Q: The target is a DUF411 domain-containing protein, or possibly one domain of it.

Target sequence: MINKYLKIAVVMLLSPAFANANEHNHADNHDVTPLELIVYKTPTCGCCKKWITHIEDKGIVAHSKDFRNIGNIKTKYGIKPNYRSCHTAVSRNGFAFEGHIPAKFIQQFLSEEHPNAIGLSVPAMPVGSPGMEVDDRFMPYNVLILFKDGTSKVYAKVKTYEEQF

Starting minibinder: GYSPEEFEEALYNLAQQLEALLENRNLEQFEQVLRQYYFYLEYFFDNYGDEPPEEAYYFYRQFNRLLRRYRRLRRR

The two are predicted to dock like this:
Amino acid sequence: MINKYLKIAVVMLLSPAFANANEHNHADNHDVTPLELIVYKTPTCGCCKKWITHIEDKGIVAHSKDFRNIGNIKTKYGIKPNYRSCHTAVSRNGFAFEGHIPAKFIQQFLSEEHPNAIGLSVPAMPVGSPGMEVDDRFMPYNVLILFKDGTSKVYAKVKTYEEQF
Amino acid sequence: GYSPEEFEEALYNLAQQLEALLENRNLEQFEQVLRQYYFYLEYFFDNYGDEPPEEAYYFYRQFNRLLRRYRRLRRR
């Protein structure tokens, strides 16, 4: 008897939760400046465009800059050839993000203090990385942190497609 | 879905990276990137069936050249 009335009361209480959710959906709840990246790529890079879609779906604002050759950009940010991919993204505070990096690791990295880092890299274009989806195939890969002294370390290991989200 | 042009761009970029990895003698990472190259190469050829364009054979020749150079360095 009491449990039936309690269930009815719980259903009624969900209406205030919906009202709170609607009020919480107001943009003024957070003073959030979206993360912005400048993405250097060639004009015809389709996988770069697909990666841009991925990071935008995660709330990153991407500003593409198209050049026929972006090798000088990679050199400017200290990205050695063995860490390179098809595109280079740069944050406002000067960190570089090379290749098909899952957005969550970019967001995580930028929330941390890395005084000796250049940024992150996913070298080459691993099958199944964001923007490199080929059917349901997936090649495990590492996200590397790159340091100003030319060394690197594993920042994250990506073993499954789902770990990218 | 990838277009043929997107696979060609990917193969071109991977070949450039493989060249650099050989020059730096980073053979472990060369192997990882070469497997990526081979995967895209096979998938690329499958999209053309029995009549691949000249560009496809270029990437296949590049694969064989890179593999031969790698084997020579690995035996040292």
């Amino acid at each position: 008897m009491i449990n039936k009335y309690l269930k009815i009361a719980v259903v009624m209480l969900l209406s205030p939760a919906f009202a709170n959710a609607n009020e919480h959906n107001h943009a003024d709840n957070h003073d959030v400046t979206p993360l912005e990246l400048i993405v250097y790529k060639t004009p015809t890079c389709g996988c770069c465009k697909k990666w841009i879609t991925h990071i935008e779906d995660k709330g990153i604002v991407a500003h593409s800059k198209d050049f026929r050759n972006i090798g000088n950009i990679k050199t400017k940010y200290g990205i050695k050839p063995n860490y390179r991919s098809c595109h280079t993204a740069v944050s406002r505070n000067g960190f570089a993000f090379e290749g098909h990096i899952p957005a969550k690791f970019i967001q995580q990295f930028l929330s941390e203090e890395h005084p000796n880092a250049i940024g992150l890299s996913v070298p080459a274009m691993p099958v199944g990385s964001p923007g490199m989806e080929v059917d349901d195939r997936f090649m495990p890969y590492n996200v590397l942190i790159l340091f100003k002294d030319g060394t690197s370390k594993v920042y994250a290991k990506v073993k499954t497609y789902e770990e990218q989200f | 879905g990838y277009s043929p042009e997107e696979f060609e761009e990917a193969l071109y970029n991977l070949a450039q990276q493989l060249e650099a990895l050989l020059e730096n003698r980073n053979l472990e990472q060369f192997e990882q990137v070469l497997r990526q190259y081979y995967f895209y190469l096979e998938y690329f050829f499958d999209n053309y069936g029995d009549e691949p364009p000249e560009e496809a054979y270029y990437f296949y020749r590049q694969f064989n050249r890179l593999l031969r150079r790698y084997r020579r360095l690995r035996r040292r």

A: All structures and effects on binding described here are computed predictions, not laboratory measurements.

Q: What happens with tyrosine in place of the binder's Gln36?

A: The candidate ranks higher and becomes the working design. Gln36, in the second helix, hydrogen-bonds to the backbone of the target's Met125 and rests against Pro126. Tyrosine gives up that bond but lies across the target's Ala124, Met125, Pro126 and Met139. A broad ring probably suits this nonpolar surface better than an amide does.

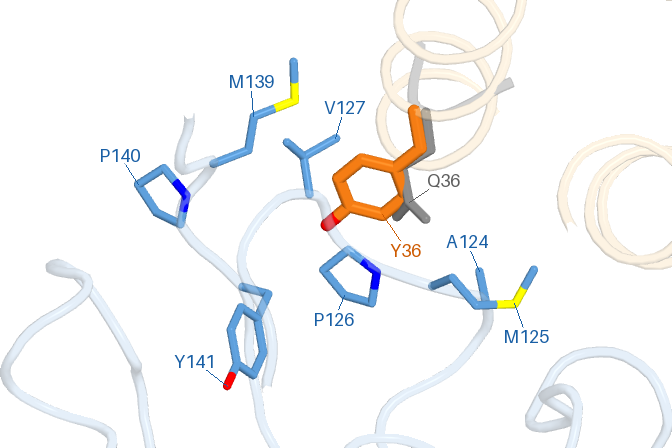
Tyrosine (orange) in place of Gln36 (gray), with target residues in blue, including Ala124, Met125, Pro126 and Met139. In every panel, a dashed line is a polar contact in that particular model; the description keeps to bonds found in a majority of the models.

Q: And tryptophan in place of Tyr40, on the same helix?

A: That ranks far lower, so Tyr40 stays. The tyrosine hydrogen-bonds to the backbone of the target's Met125 and sits against Val127 and Met132. With tryptophan, the binder cannot be placed reliably, so there are no new contacts to compare. The larger ring may not fit, and it lacks tyrosine's hydroxyl.

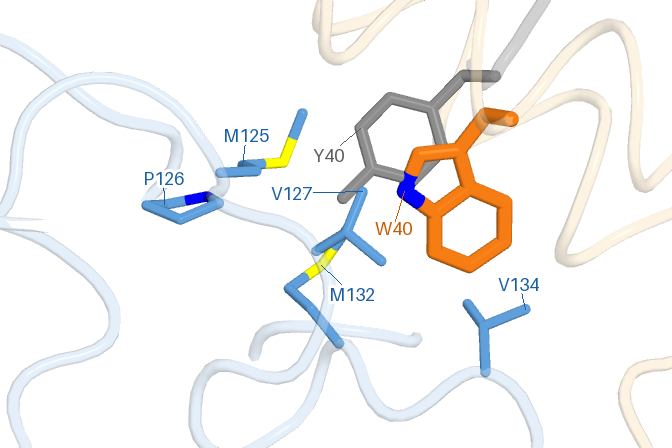
Tryptophan in place of Tyr40, near the target's Met125, Val127 and Met132.

Q: How about tyrosine in place of the binder's Phe39?

A: It ranks far lower and is dropped. Phe39, also in the second helix, touches the target's Val127, Val134, Arg137 and Met139, whereas the tyrosine version has no dependable predicted arrangement. The only addition is a hydroxyl, which might crowd the site or be buried without a partner.

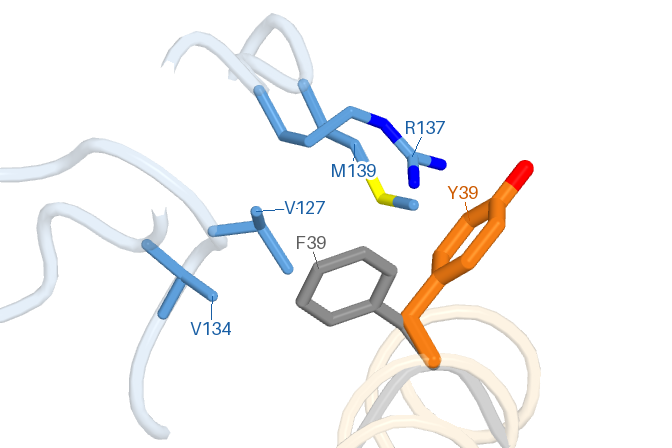
Tyrosine in place of Phe39, overlaid on the earlier design's pose, with the target's Val127, Val134, Arg137 and Met139.

Q: In the binder's first helix, what does isoleucine in place of Ala10 do?

A: This candidate ranks far higher and is the new working design. Alanine only grazes the target's Met125, while isoleucine nestles against both Met125 and Met132. It likely fills a hydrophobic space that a methyl group leaves open. The gain comes even though the binder's Gln17 loses a hydrogen bond to the backbone of the target's Arg84.

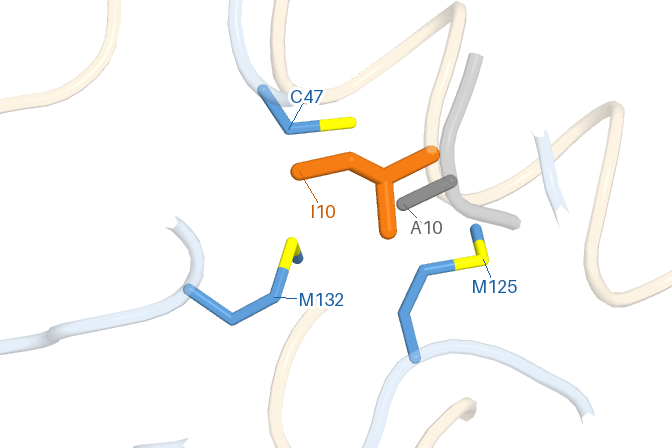
Isoleucine in place of Ala10, beside the target's Cys47, Met125 and Met132.

Q: What about leucine in place of the binder's Phe39?

A: The ranking is about the same, and Phe39 remains. Leucine still meets the target's Val127, Arg137 and Met139, but not Val134. Elsewhere, the binder's Tyr2 gains contact with the target's Cys47, and its Tyr36 with Val127, while its Glu6 loses a salt bridge to the target's Lys50. Position 39 apparently does not need an aromatic ring.

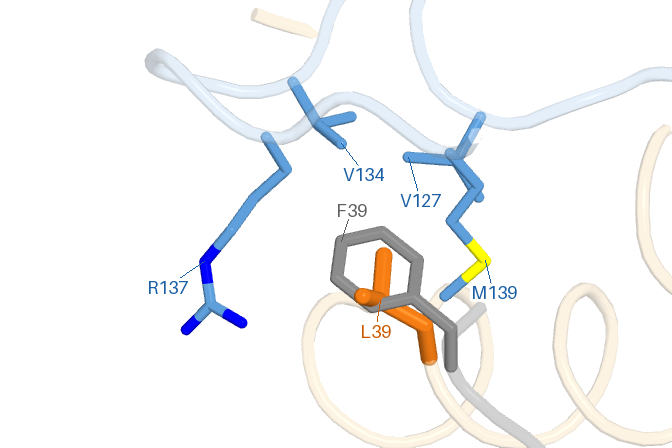
Leucine in place of Phe39, with the target's Val127, Val134, Arg137 and Met139.

Q: And methionine in place of Asn13, in the first helix?

A: It comes out roughly level and is not kept. Asparagine just brushes the target's Cys86 and Met125, and methionine makes fuller contact with both. The binder's Gln17 regains its bond to the target's Arg84, but its Tyr2 loses touch with Met132 and its Glu9 loses a hydrogen bond to the backbone of Gly46. These changes may cancel out.

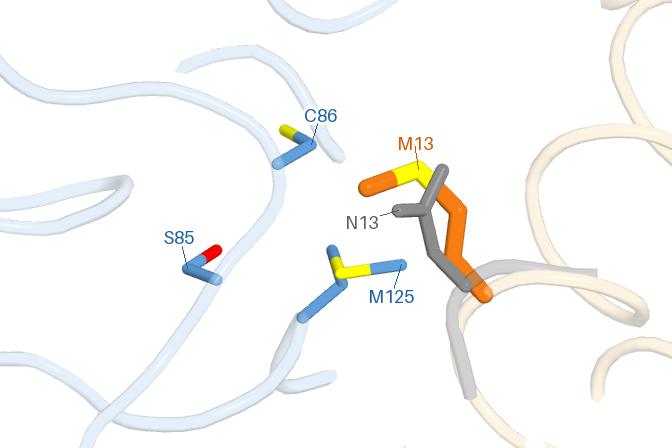
Methionine in place of Asn13, near the target's Ser85, Cys86 and Met125.

Q: How does asparagine in place of the binder's Ile10 fare?

A: It ranks far lower, so isoleucine stays. Asparagine touches the target's Met125 but loses Met132, and the binder's Glu9 loses hydrogen bonds to the backbone of the target's Cys45 and Gly46. New bonds from the binder's Gln17 and Asn24, to the target's Arg84 and Asn82 respectively, do not compensate. Asparagine is close to isoleucine in size, which suggests that this site needs nonpolar character as well as bulk.

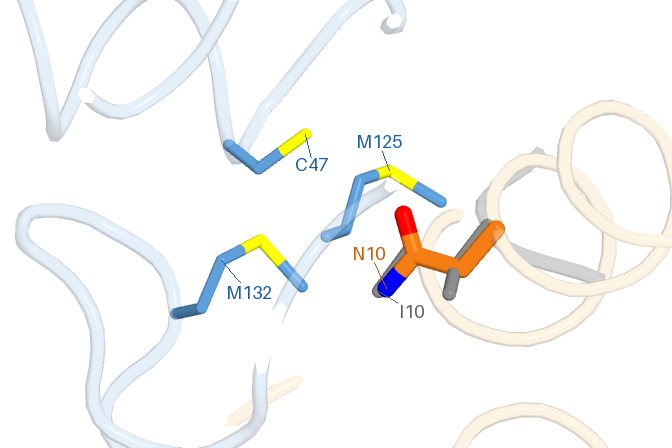
Asparagine in place of Ile10, beside the target's Cys47, Met125 and Met132.

Q: What about valine in place of the binder's Phe39?

A: The candidate ranks higher and takes over as the working design. Valine keeps the target's Val127 and Arg137 but gives up Val134 and Met139. The binder's Arg35 now reaches Met139, and its Tyr36 reaches Val127. A smaller side chain may let its neighbors settle, although leucine also brought Tyr36 to Val127 without a gain, so the contacts explain this only in part.

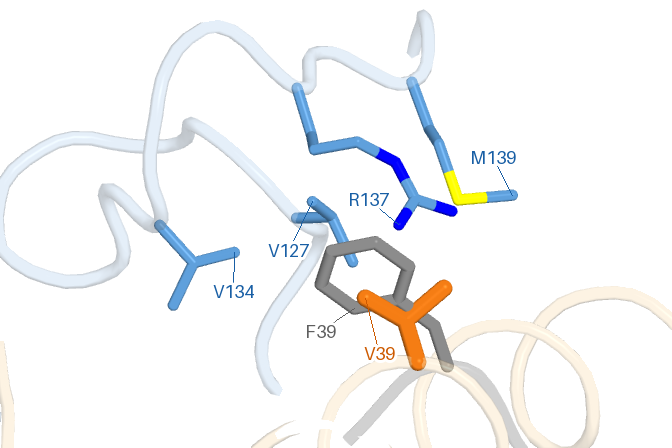
Valine in place of Phe39, with the target's Val127, Val134, Arg137 and Met139.

Q: What comes of histidine in place of the binder's Tyr2, together with aspartate in place of Ile10?

A: The pair ranks lower, and neither is carried forward. Tyr2, in the binder's opening loop, lies against the target's Cys47, Lys50 and Val134 and hydrogen-bonds to the backbone of Gly131. Histidine makes only a hydrogen bond to Lys50. Aspartate, like asparagine, touches the target's Met125 but not Met132. Both replacements shed nonpolar contact, and their effects cannot be separated.

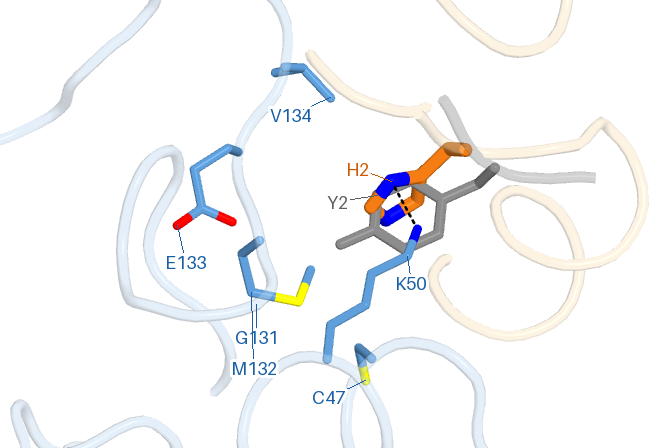
Histidine in place of Tyr2, near the target's Cys47, Lys50, Gly131 and Val134.

Q: And methionine in place of Gln29, in the binder's second helix?

A: The ranking hardly moves, and Gln29 is retained. A hydrogen bond to the backbone of the target's Asn82 is traded for contact with its Pro123, seemingly an even exchange.

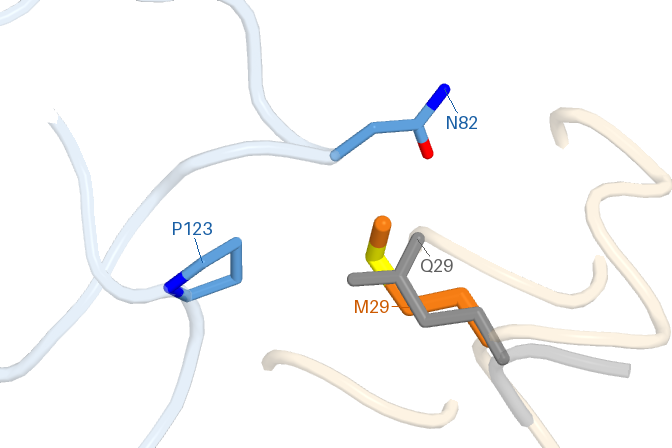
Methionine in place of Gln29, with the target's Asn82 and Pro123.

Q: What about phenylalanine in place of the binder's Tyr2, along with valine in place of Gln17?

A: Together they rank higher, and both enter the working design. Phenylalanine loses the bond to the target's Gly131, keeps Cys47, Lys50 and Val134, and adds Met132. Valine, in the first helix, still touches the target's Ala124 but no longer hydrogen-bonds to its backbone. The binder's Ala20 gains contact with the target's Pro81 and Asn82, and its Tyr40 with Met125, while its Glu9 and Gln29 lose bonds to the backbone of Cys45 and Asn82 respectively. Better nonpolar packing may outweigh the lost bonds, but neither replacement can be credited alone.

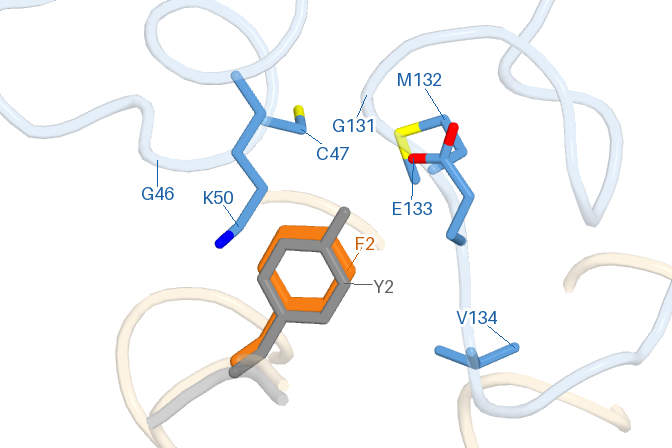
Phenylalanine in place of Tyr2, near the target's Cys47, Lys50, Met132 and Val134.

Q: How about methionine in place of the binder's Gln29, combined with phenylalanine in place of Val39?

A: This ranks about the same, leaving the working design unchanged. Gln29 now has no lasting target contact, and methionine reaches the target's Pro123. Phenylalanine adds the target's Val134 and Met139 to the Val127 and Arg137 that valine touches. However, the binder's Arg35 loses Met139 and its Tyr40 loses Val134, so the ring seems to take over its neighbors' contacts.

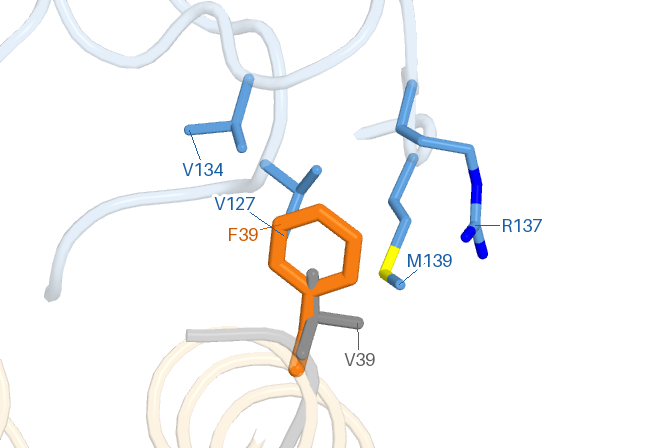
Phenylalanine in place of Val39, with the target's Val127, Val134, Arg137 and Met139.

Q: And phenylalanine in place of the binder's Val39, with lysine in place of Tyr60?

A: The result is about level, and neither is adopted. Position 60, in the third helix, makes no consistent contact with the target as either residue. Phenylalanine again adds the target's Val134 and Met139, while the binder's Arg35, Tyr36 and Tyr40 lose Met139, Val127 and Met125 respectively. Gains and losses appear to balance.

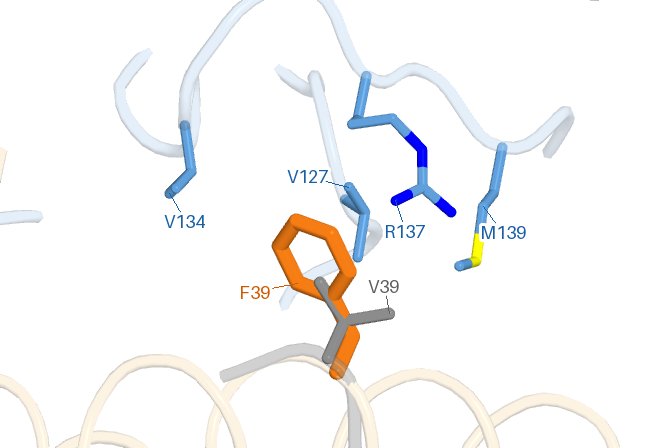
Phenylalanine in place of Val39, shown against the target's Val127, Val134, Arg137 and Met139.

Q: What does phenylalanine in place of the binder's Val39 do by itself?

A: It ranks much the same, so valine stays. The ring adds the target's Val134 and Met139, but the binder's Arg35, Tyr36 and Tyr40 lose Met139, Val127 and Val134 respectively. Valine's earlier advantage over phenylalanine does not reappear, so it may depend on the rest of the binder.

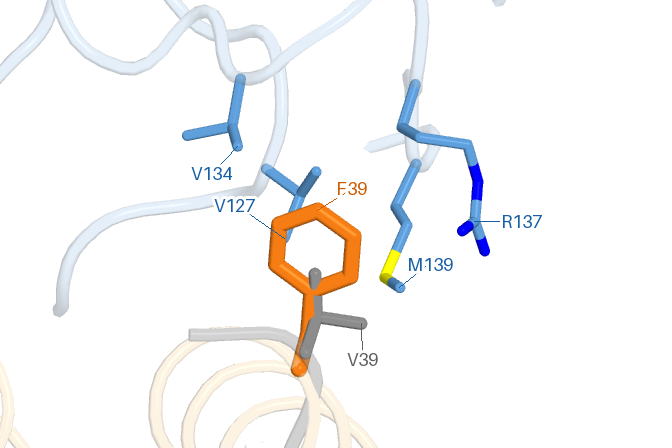
Phenylalanine in place of Val39, beside the target's Val127, Val134, Arg137 and Met139.

Q: And methionine in place of the binder's Gln29 alone?

A: There is no real change in rank, and it is not kept. Methionine touches the target's Pro123, where glutamine has no stable partner, but that contact seems to add little.

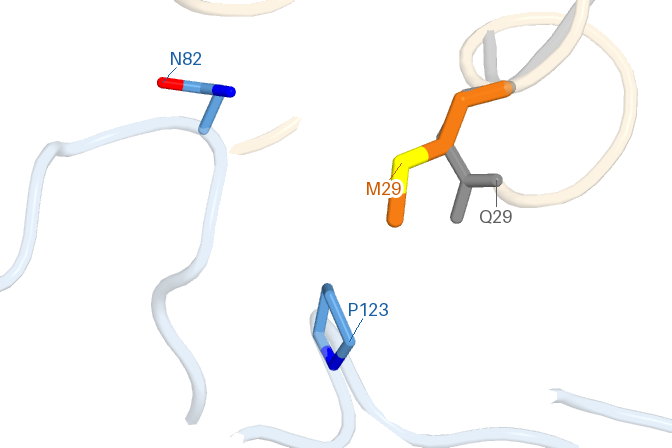
Methionine in place of Gln29, near the target's Asn82 and Pro123.

Q: Which design is best overall?

A: The working design carrying Phe2, Ile10, Val17, Tyr36 and Val39. It ranks far higher than the start, and its interface is predicted with confidence.

Final sequence: GFSPEEFEEILYNLAQVLEALLENRNLEQFEQVLRYYYVYLEYFFDNYGDEPPEEAYYFYRQFNRLLRRYRRLRRR

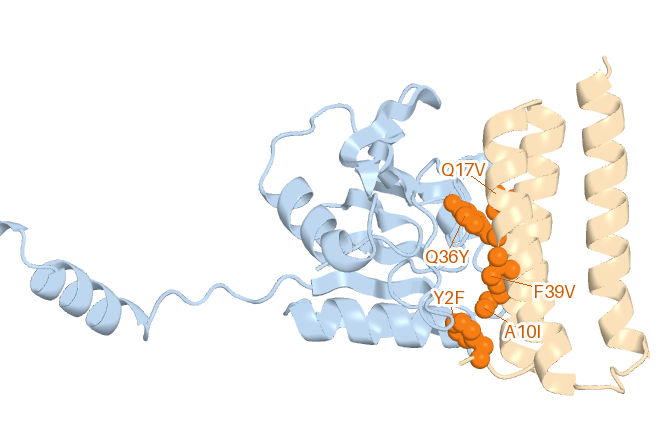
The whole final complex, with the target in pale blue, the binder in pale orange and side chains that differ from the start as orange spheres.

Q: What does this target want from a binder?

A: The predictions favor nonpolar coverage of the target's loop residues Ala124, Met125, Pro126, Val127, Met132 and Val134. On the binder, that means a hydrophobic side chain such as isoleucine at position 10, a broad ring such as tyrosine at 36, and tyrosine at 40, which combines packing with hydrogen bonds to the target's backbone. Position 39 accepts valine, leucine or phenylalanine, and phenylalanine at 2 with valine at 17 is favored as a pair.

Polar contacts accompany this core in the final model: the binder's Glu9 bonds to the target's Thr42 and Thr44, its Asn24 to Asn82, and its Tyr43 to Asp135. Methionine at binder position 13 or 29 adds contact without predicted benefit. The predictions argue against asparagine at 10, histidine at 2 combined with aspartate at 10, tyrosine at 39 and tryptophan at 40.